# Minibinder replacements against an Actinomycetes thioredoxin-like protein

The target is a thioredoxin-like fold domain-containing protein from Actinomycetes.

Target sequence: MRITVLTVPDCPNAPLVQERIRAALAGRAAEVKAVEVRDAAEAARWGMTGSPTVLIDGIDPFAQAGMGPSVSCRIYRHAGGTADGAPSVENLRQALGTDGIPEAVETDC

Starting minibinder: PSNLEYLELALAALEAGEIDWVELYDDFVTYVELEHAEGFVKKVKRVAAKEPGSKDAALVVRFMEQDIKIMRRLYRESQ

Computed backbone of the complex, before any changes:
Amino acid sequence: MRITVLTVPDCPNAPLVQERIRAALAGRAAEVKAVEVRDAAEAARWGMTGSPTVLIDGIDPFAQAGMGPSVSCRIYRHAGGTADGAPSVENLRQALGTDGIPEAVETDC
Amino acid sequence: PSNLEYLELALAALEAGEIDWVELYDDFVTYVELEHAEGFVKKVKRVAAKEPGSKDAALVVRFMEQDIKIMRRLYRESQ
């Protein structure tokens, strides 16, 4: 499993998303790659629809209709009506799957 | 219509209760340009001051201010 975190330089929410990804993985093996995006053209090429954007195996599990490439901060809404600048740990866990689901995808072969 | 004119319409819609703060932020992300960003955010902050207990207003203002900092940094680095 490959997780790509797309941020702008000095994104204030980058530490938050990294900590939540770590918590959601809960010790599962994953390759976590950070990519710094510096303009709208790069945002379009990488699929960053606001900073931070999280790609799981190349797909943004939190994509919403009407979101376009952007170097702006991204608002994430959570259960209970709260919001901040990163996906919740719970939403990340759901996107990464549960412990009851096999990690059966072939790796590196 | 200019991108600033779209933003001014969005702020008026917010004040009229036709959209919420997160919808205003989505329009800001879509239409903002460095040349008008600071002036527009000053207007947004005056509207937000009328709702001092609104968490959404506070979040949106904070993110707009961060967006201006990032836009300025990216502009300087592109020179």

Every structure and binding outcome here is a model's prediction, and none comes from an experiment.

## Design 1: Tyr25→Ile/Leu74→Tyr

In the starting baseline, binder Tyr25 in helix 2 lies against target Cys73 and Ile75 and hydrogen-bonds to the Cys73 backbone. Binder Leu74 in helix 4 touches target Pro9, Arg38 and Val71.

With isoleucine and tyrosine in their places, the design comes out far behind in the prediction. The model cannot place it reliably. Isoleucine has no hydroxyl for the backbone bond, a plausible cost, but either replacement could be responsible.

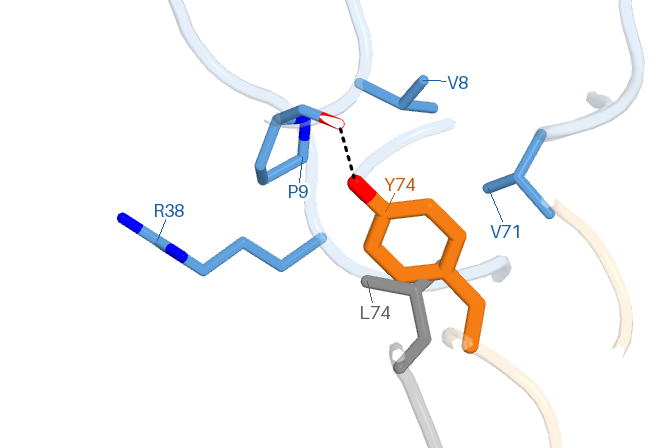
Leu74→Tyr, with the old side chain in gray, the new one in orange, and target Val8, Pro9, Arg38 and Val71 in blue. The close-ups each come from a single predicted structure, whose polar contacts are dashed; only those that persist from model to model count as bonds in the text.

## Design 2: Val22→Ala/Asp67→His/Glu77→Arg

Binder Val22 in helix 2 rests on target Ile75 and Arg77. In helix 4, Asp67 touches target Ser72 and Cys73 and hydrogen-bonds to the latter's backbone, while binder Glu77 forms a salt bridge with target Arg38.

Replacing all three is expected to hurt badly. No dependable complex emerges, so the contacts cannot explain why.

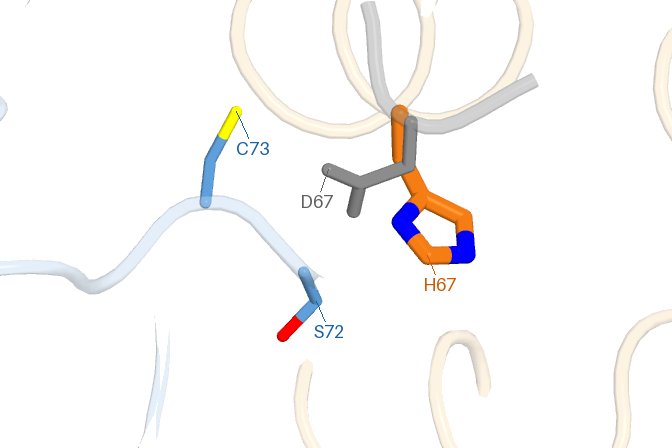
Asp67→His beside target Ser72 and Cys73.

## Design 3: Phe63→Tyr/Asp67→His

Binder Phe63 in helix 4 covers target Cys73, Ile75 and Gly85, one turn from binder Asp67 and its bond to the Cys73 backbone.

By the model, this design is much less likely to bind. The tyrosine hydrogen-bonds to target Asn13 and the histidine to target Ser72, but the backbone bond disappears, and binder Arg73 leaves target Pro9 and Asp10. The new bonds apparently do not repay those losses.

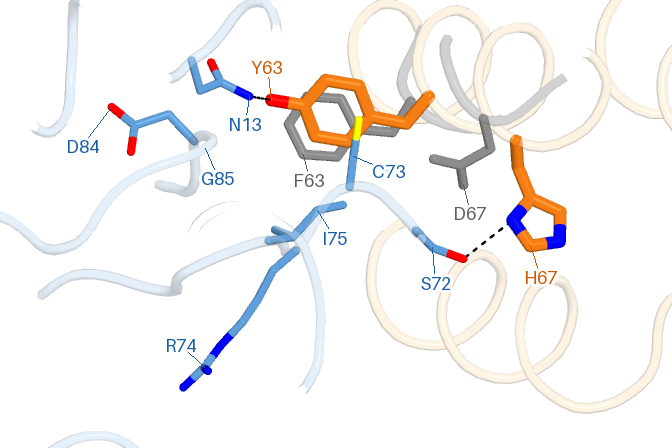
Phe63→Tyr/Asp67→His with target Asn13, Ser72, Cys73 and Ile75.

## Design 4: Val22→Arg/Phe63→Leu

Both original binder residues touch target Ile75, with the valine also reaching target Arg77 and the phenylalanine target Cys73 and Gly85.

The prediction puts this pair far behind. The new arginine bonds to the backbone of target Gly81 but sits near target Arg77, which loses its salt bridge to binder Asp20. The leucine misses Gly85. Repulsion between the arginines is a likely contributor.

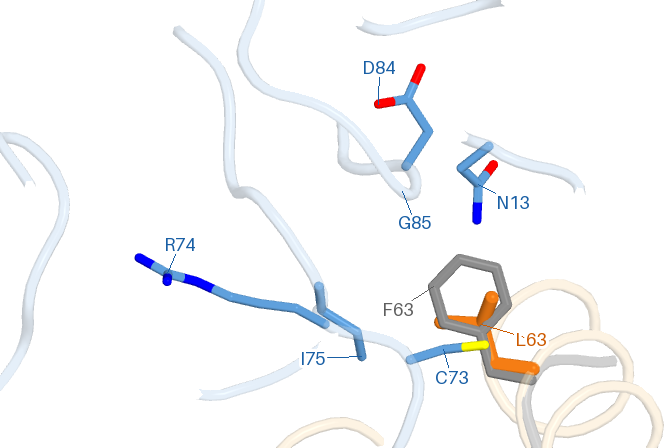
Phe63→Leu near target Cys73, Ile75 and Gly85.

## Design 5: Arg73→Leu/Leu74→Trp

Late in helix 4, binder Arg73 touches target Pro9 and pairs with target Asp10, though it lies near the positive target Arg38. Binder Leu74 meets target Pro9, Arg38 and Val71.

These replacements are expected to hurt considerably. The new leucine finds no lasting partner, and the tryptophan lies against target Asp39 and Ala40 instead. Giving up the contacts around Pro9 and Asp10 may outweigh any relief from repulsion.

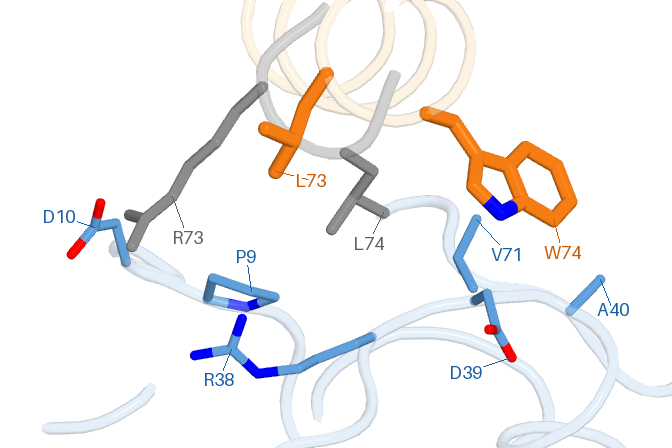
Arg73→Leu/Leu74→Trp with target Pro9, Asp10, Arg38, Asp39 and Ala40.

## Design 6: Val29→Trp/Val60→Phe/Asp67→Gln

Binder Val29 in helix 2 touches target Ser72, binder Val60 in helix 4 only grazes target Ile75, and binder Asp67 holds the target Cys73 backbone.

Binding becomes far less likely, by the model, which settles on no trustworthy arrangement. Three larger side chains might crowd the interface, but there are no contacts to confirm this.

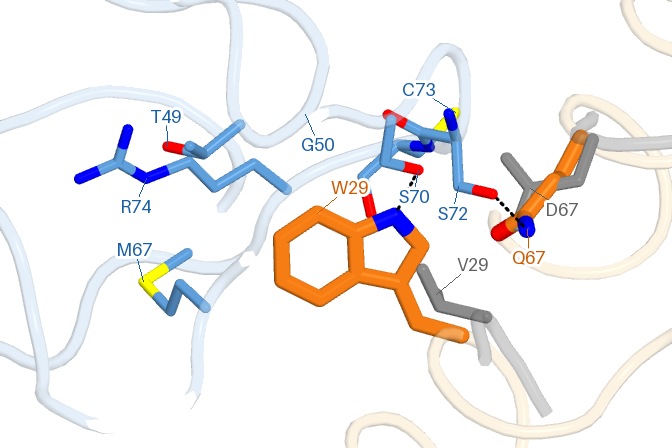
Val29→Trp/Asp67→Gln with target Thr49, Met67, Ser72 and Cys73.

## Design 7: Glu38→Asp/Lys42→Ala/Asp67→Asn

Binder Glu38 and Lys42 in helix 3 have no stable contact with the target. Binder Asp67, against target Ser72 and Cys73, becomes its neutral counterpart.

The design comes out behind in the prediction. Asparagine keeps both contacts and the backbone bond, while binder Arg73 slips off target Pro9. The aspartate's charge may matter, or the helix 3 replacements may act indirectly.

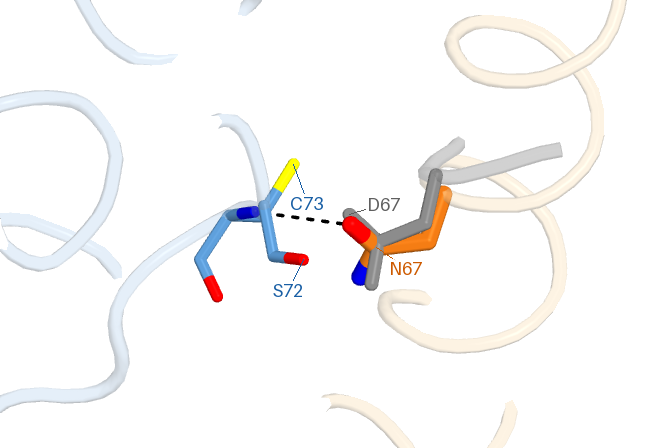
Asp67→Asn next to target Ser72 and Cys73.

## Design 8: Gln66→His/Ile70→Phe

In the middle of helix 4, binder Gln66 touches target Pro12 and Cys73, and binder Ile70 touches target Val8.

The pair is expected to help and becomes the baseline. Histidine keeps the glutamine's partners, while phenylalanine spreads over target Val8, Pro9 and Val71. Elsewhere, binder Phe63 gains target Asn13, and binder Leu74 loses target Pro9 and Arg38. Broader nonpolar coverage could explain the gain, though neither replacement is tested alone.

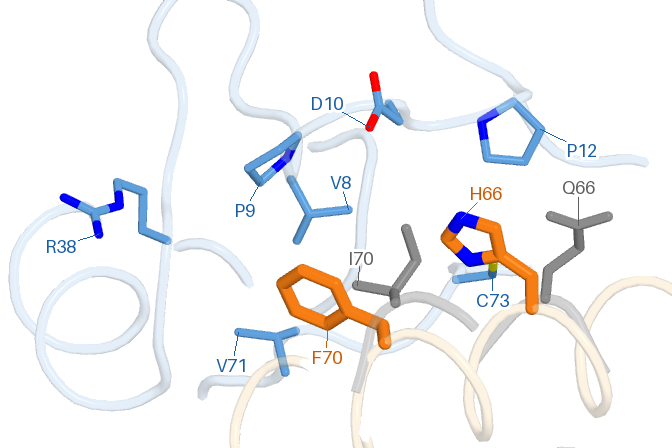
Gln66→His/Ile70→Phe among target Val8, Pro9, Pro12, Val71 and Cys73.

## Design 9: Glu23→Asp/His66→Phe

Binder Glu23 in helix 2 hardly reaches target Arg77, and binder His66 sits against target Pro12 and Cys73.

By the model, this design is more likely to bind, and both replacements carry forward. The aspartate forms a salt bridge with target Arg77, and the phenylalanine adds target Val8 and Asp10 to the histidine's contacts. A nonpolar ring plausibly suits this valine- and proline-bearing loop, and the charge pair may contribute too.

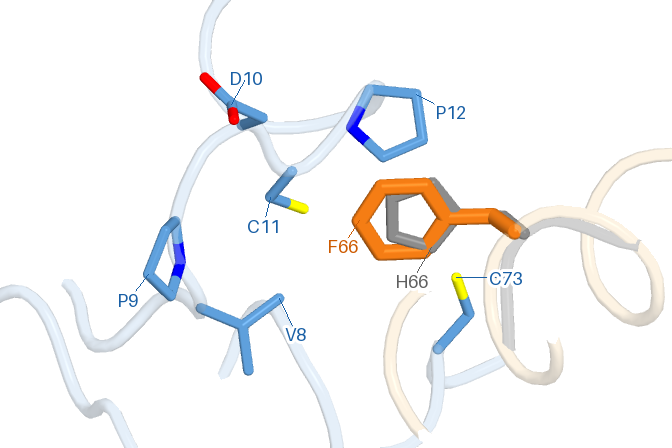
His66→Phe against target Val8, Asp10, Pro12 and Cys73.

## Design 10: Phe63→Asp/Asp67→His

Binder Phe63 now touches target Asn13, Cys73, Ile75 and Gly85. Binder Asp67 meets target Ser72 and still bonds to the Cys73 backbone.

The result falls far behind the baseline in the prediction. The new aspartate touches only Cys73 and the histidine only Ser72, although binder Arg62 picks up target Pro12 and Asn13. The lost backbone bond and a charge placed beside nonpolar surface are both plausible costs.

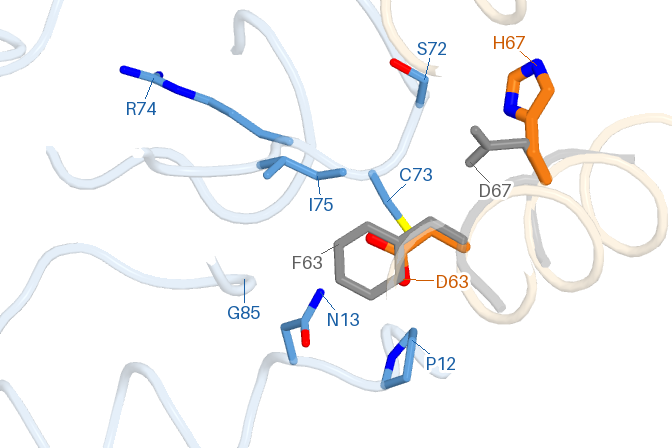
Phe63→Asp/Asp67→His with target Asn13, Ser72, Cys73 and Ile75.

## Design 11: Leu14→Phe/Phe63→Ser/Phe70→Thr

Binder Leu14 in helix 1 has no persistent target contact. Binder Phe63 spans target Asn13, Cys73, Ile75 and Gly85, and binder Phe70 covers target Val8, Pro9 and Val71.

This combination comes out ahead in the prediction, and all three replacements enter the baseline. Binder Phe14 stays off the interface, the serine keeps only Cys73, and the threonine only Val71. However, binder Phe66 gains target Cys11, and target Arg38 gains a backbone hydrogen bond from binder Arg73 and a salt bridge with binder Glu77. Smaller side chains may let helix 4 settle more favorably, though an indirect effect of position 14 is possible.

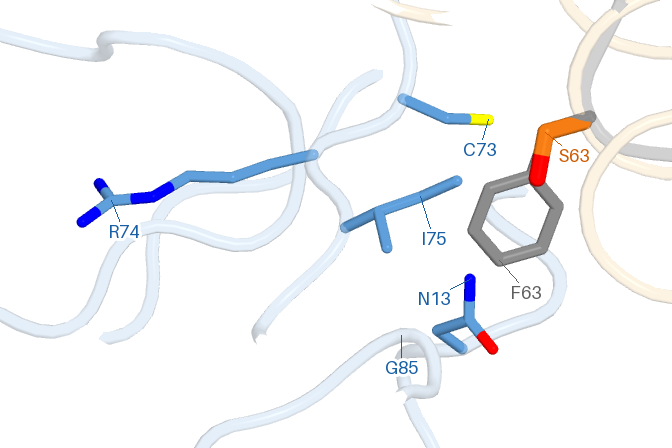
Phe63→Ser near target Asn13, Cys73, Ile75 and Gly85.

## Design 12: Asp67→His/Glu77→Arg

Two binder acids are replaced: Asp67, bonded to the target Cys73 backbone, and Glu77, paired with target Arg38.

Together the changes are expected to hurt. Histidine retains target Ser72 without the backbone bond, and binder Ser63 also loses Cys73. The arginine pairs with target Asp39 but lies close to target Arg38. The looser hold on Cys73 and the repulsion probably outweigh the new salt bridge.

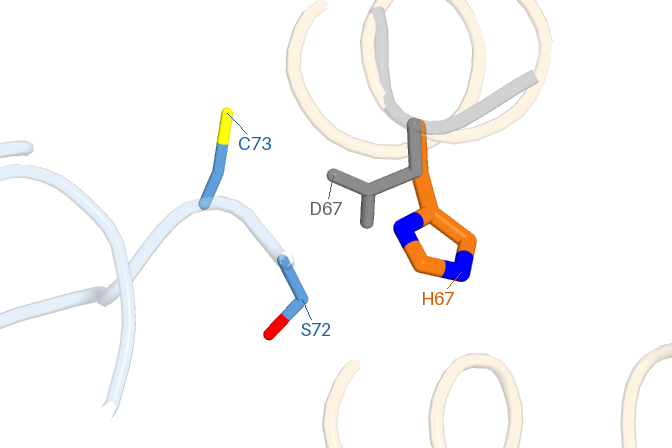
Asp67→His alongside target Ser72 and Cys73.

## Design 13: Asp23→Glu/Phe66→Met/Leu74→Phe

Binder Asp23 pairs with target Arg77, and binder Leu74 now touches target Asp39. Binder Phe66 contacts target Val8, Asp10, Cys11, Pro12 and Cys73.

The model finds this design less likely to bind. Methionine loses Val8 and Cys11, and the glutamate only brushes Arg77. Binder Phe74 adds target Pro9, Arg38 and Val71, and binder Arg73 pairs with target Asp10, but the hydrogen bond and salt bridge to Arg38 vanish. Wider contact at position 74 seems insufficient to offset the losses.

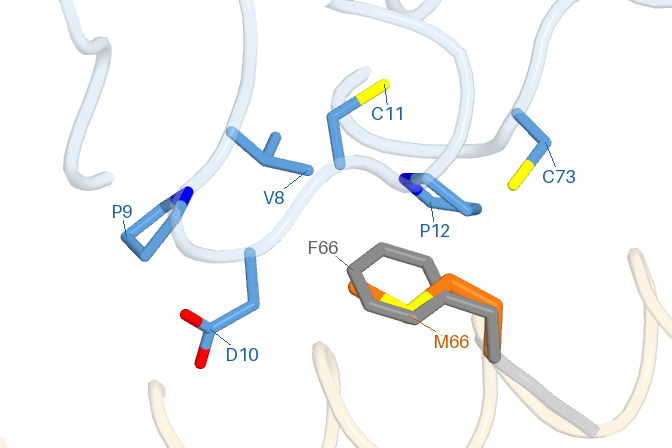
Phe66→Met with target Val8, Asp10, Cys11, Pro12 and Cys73.

## Design 14: Glu38→Asp/Ser63→Phe/Asp67→His

Binder Glu38 has no regular target partner, binder Ser63 touches target Cys73, and binder Asp67 bonds to that cysteine's backbone.

In the prediction, the design lands behind the baseline. Phenylalanine recovers target Asn13, Ile75 and Gly85, while histidine again lacks the backbone bond. That loss is a likely cause, although the restored bulk may also cost something.

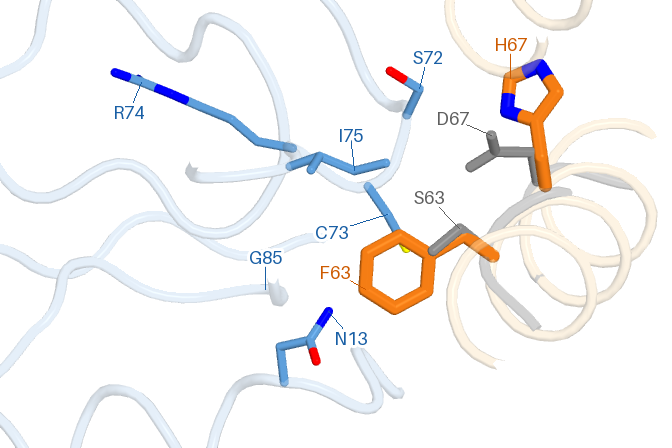
Ser63→Phe/Asp67→His among target Asn13, Ser72, Cys73, Ile75 and Gly85.

## Design 15: Thr70→Lys/Glu77→Asp

Binder Thr70 rests on target Val71, and binder Glu77 makes a salt bridge with target Arg38.

These replacements are expected to hurt. Lysine adds target Val8, but the aspartate holds nothing steadily. Binder Phe66 loses target Cys11, and binder Arg73 loses target Pro9 and the Arg38 backbone. The shorter acid may lack reach, and the long, charged lysine may disturb its neighbors.

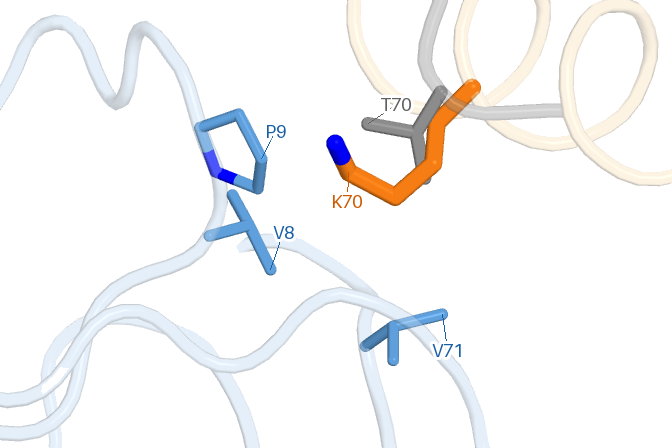
Thr70→Lys beside target Val8, Pro9 and Val71.

## Design 16: Asp23→Glu/Ser63→Val/Glu77→Gln

Binder Asp23 and Glu77 form salt bridges with target Arg77 and Arg38, respectively, and binder Ser63 touches target Cys73.

The design comes out about level in the prediction, so the baseline stays. Both salt bridges fade to marginal contacts, while valine adds target Ile75. Either the bridges contribute little or the extra nonpolar contact compensates for them.

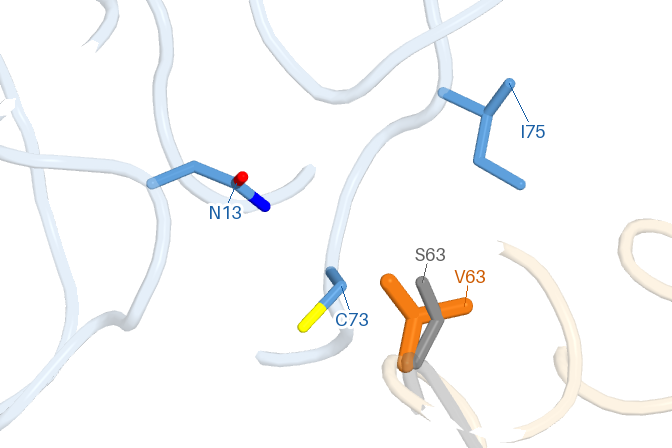
Ser63→Val near target Asn13, Cys73 and Ile75.

## Design 17: Val29→Tyr/Asp67→Tyr

Binder Val29 and Asp67 both touch target Ser72, and the aspartate also bonds to the target Cys73 backbone.

With two tyrosines, binding is less likely, by the model. Binder Tyr29 hydrogen-bonds to the backbones of target Thr49, Gly50 and Gly68 and lies against target Met67, Ser70 and Ser72. Binder Tyr67 merely skims Ser72. Losing the aspartate may mask a benefit at position 29, but this pair cannot show that.

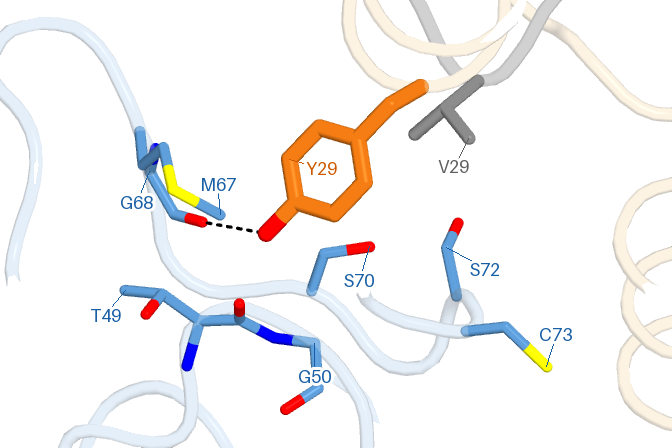
Val29→Tyr with target Thr49, Gly50, Met67, Gly68, Ser70 and Ser72.

## Leu14→Phe/Glu23→Asp/Phe63→Ser/Gln66→Phe/Ile70→Thr

The best overall is design 11, which builds on designs 8 and 9. It comes out far ahead of the start in the prediction, with a confidently modelled interface.

Final sequence: PSNLEYLELALAAFEAGEIDWVDLYDDFVTYVELEHAEGFVKKVKRVAAKEPGSKDAALVVRSMEFDIKTMRRLYRESQ

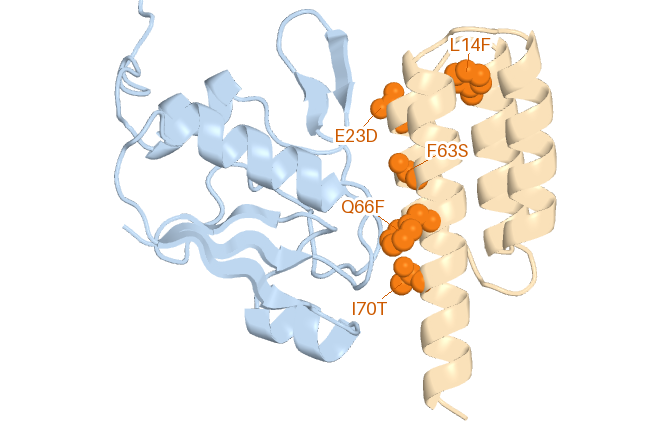
The final complex, with the target in pale blue, the binder in pale orange, and side chains that differ from the start as orange spheres.

## What the predictions favor

The predictions favor a binder that holds the backbone of target Cys73 through its own Tyr25 and Asp67. Every design replacing either falls behind, even with asparagine at 67, although other replacements are always present. Nearby, the nonpolar binder residues Val22 and Leu59 cover target Ile75, and binder Val29 meets target Ser72.

On binder helix 4, the favored combination is phenylalanine at 66, against the target loop from Val8 to Pro12, flanked by small residues at 63 and 70. At the edges, binder Asp20 and Asp23 pair with target Arg77, while binder Arg73 and Glu77 engage target Arg38. The salt bridges from binder positions 23 and 77 appear dispensable when valine occupies 63.

Designs fare worse when they include a positive charge at binder position 22, 70 or 77, an acid at 63, or an aromatic ring at 74, though none of these is isolated. Added contacts alone are a poor guide, since several designs gain them and still fall behind in the prediction.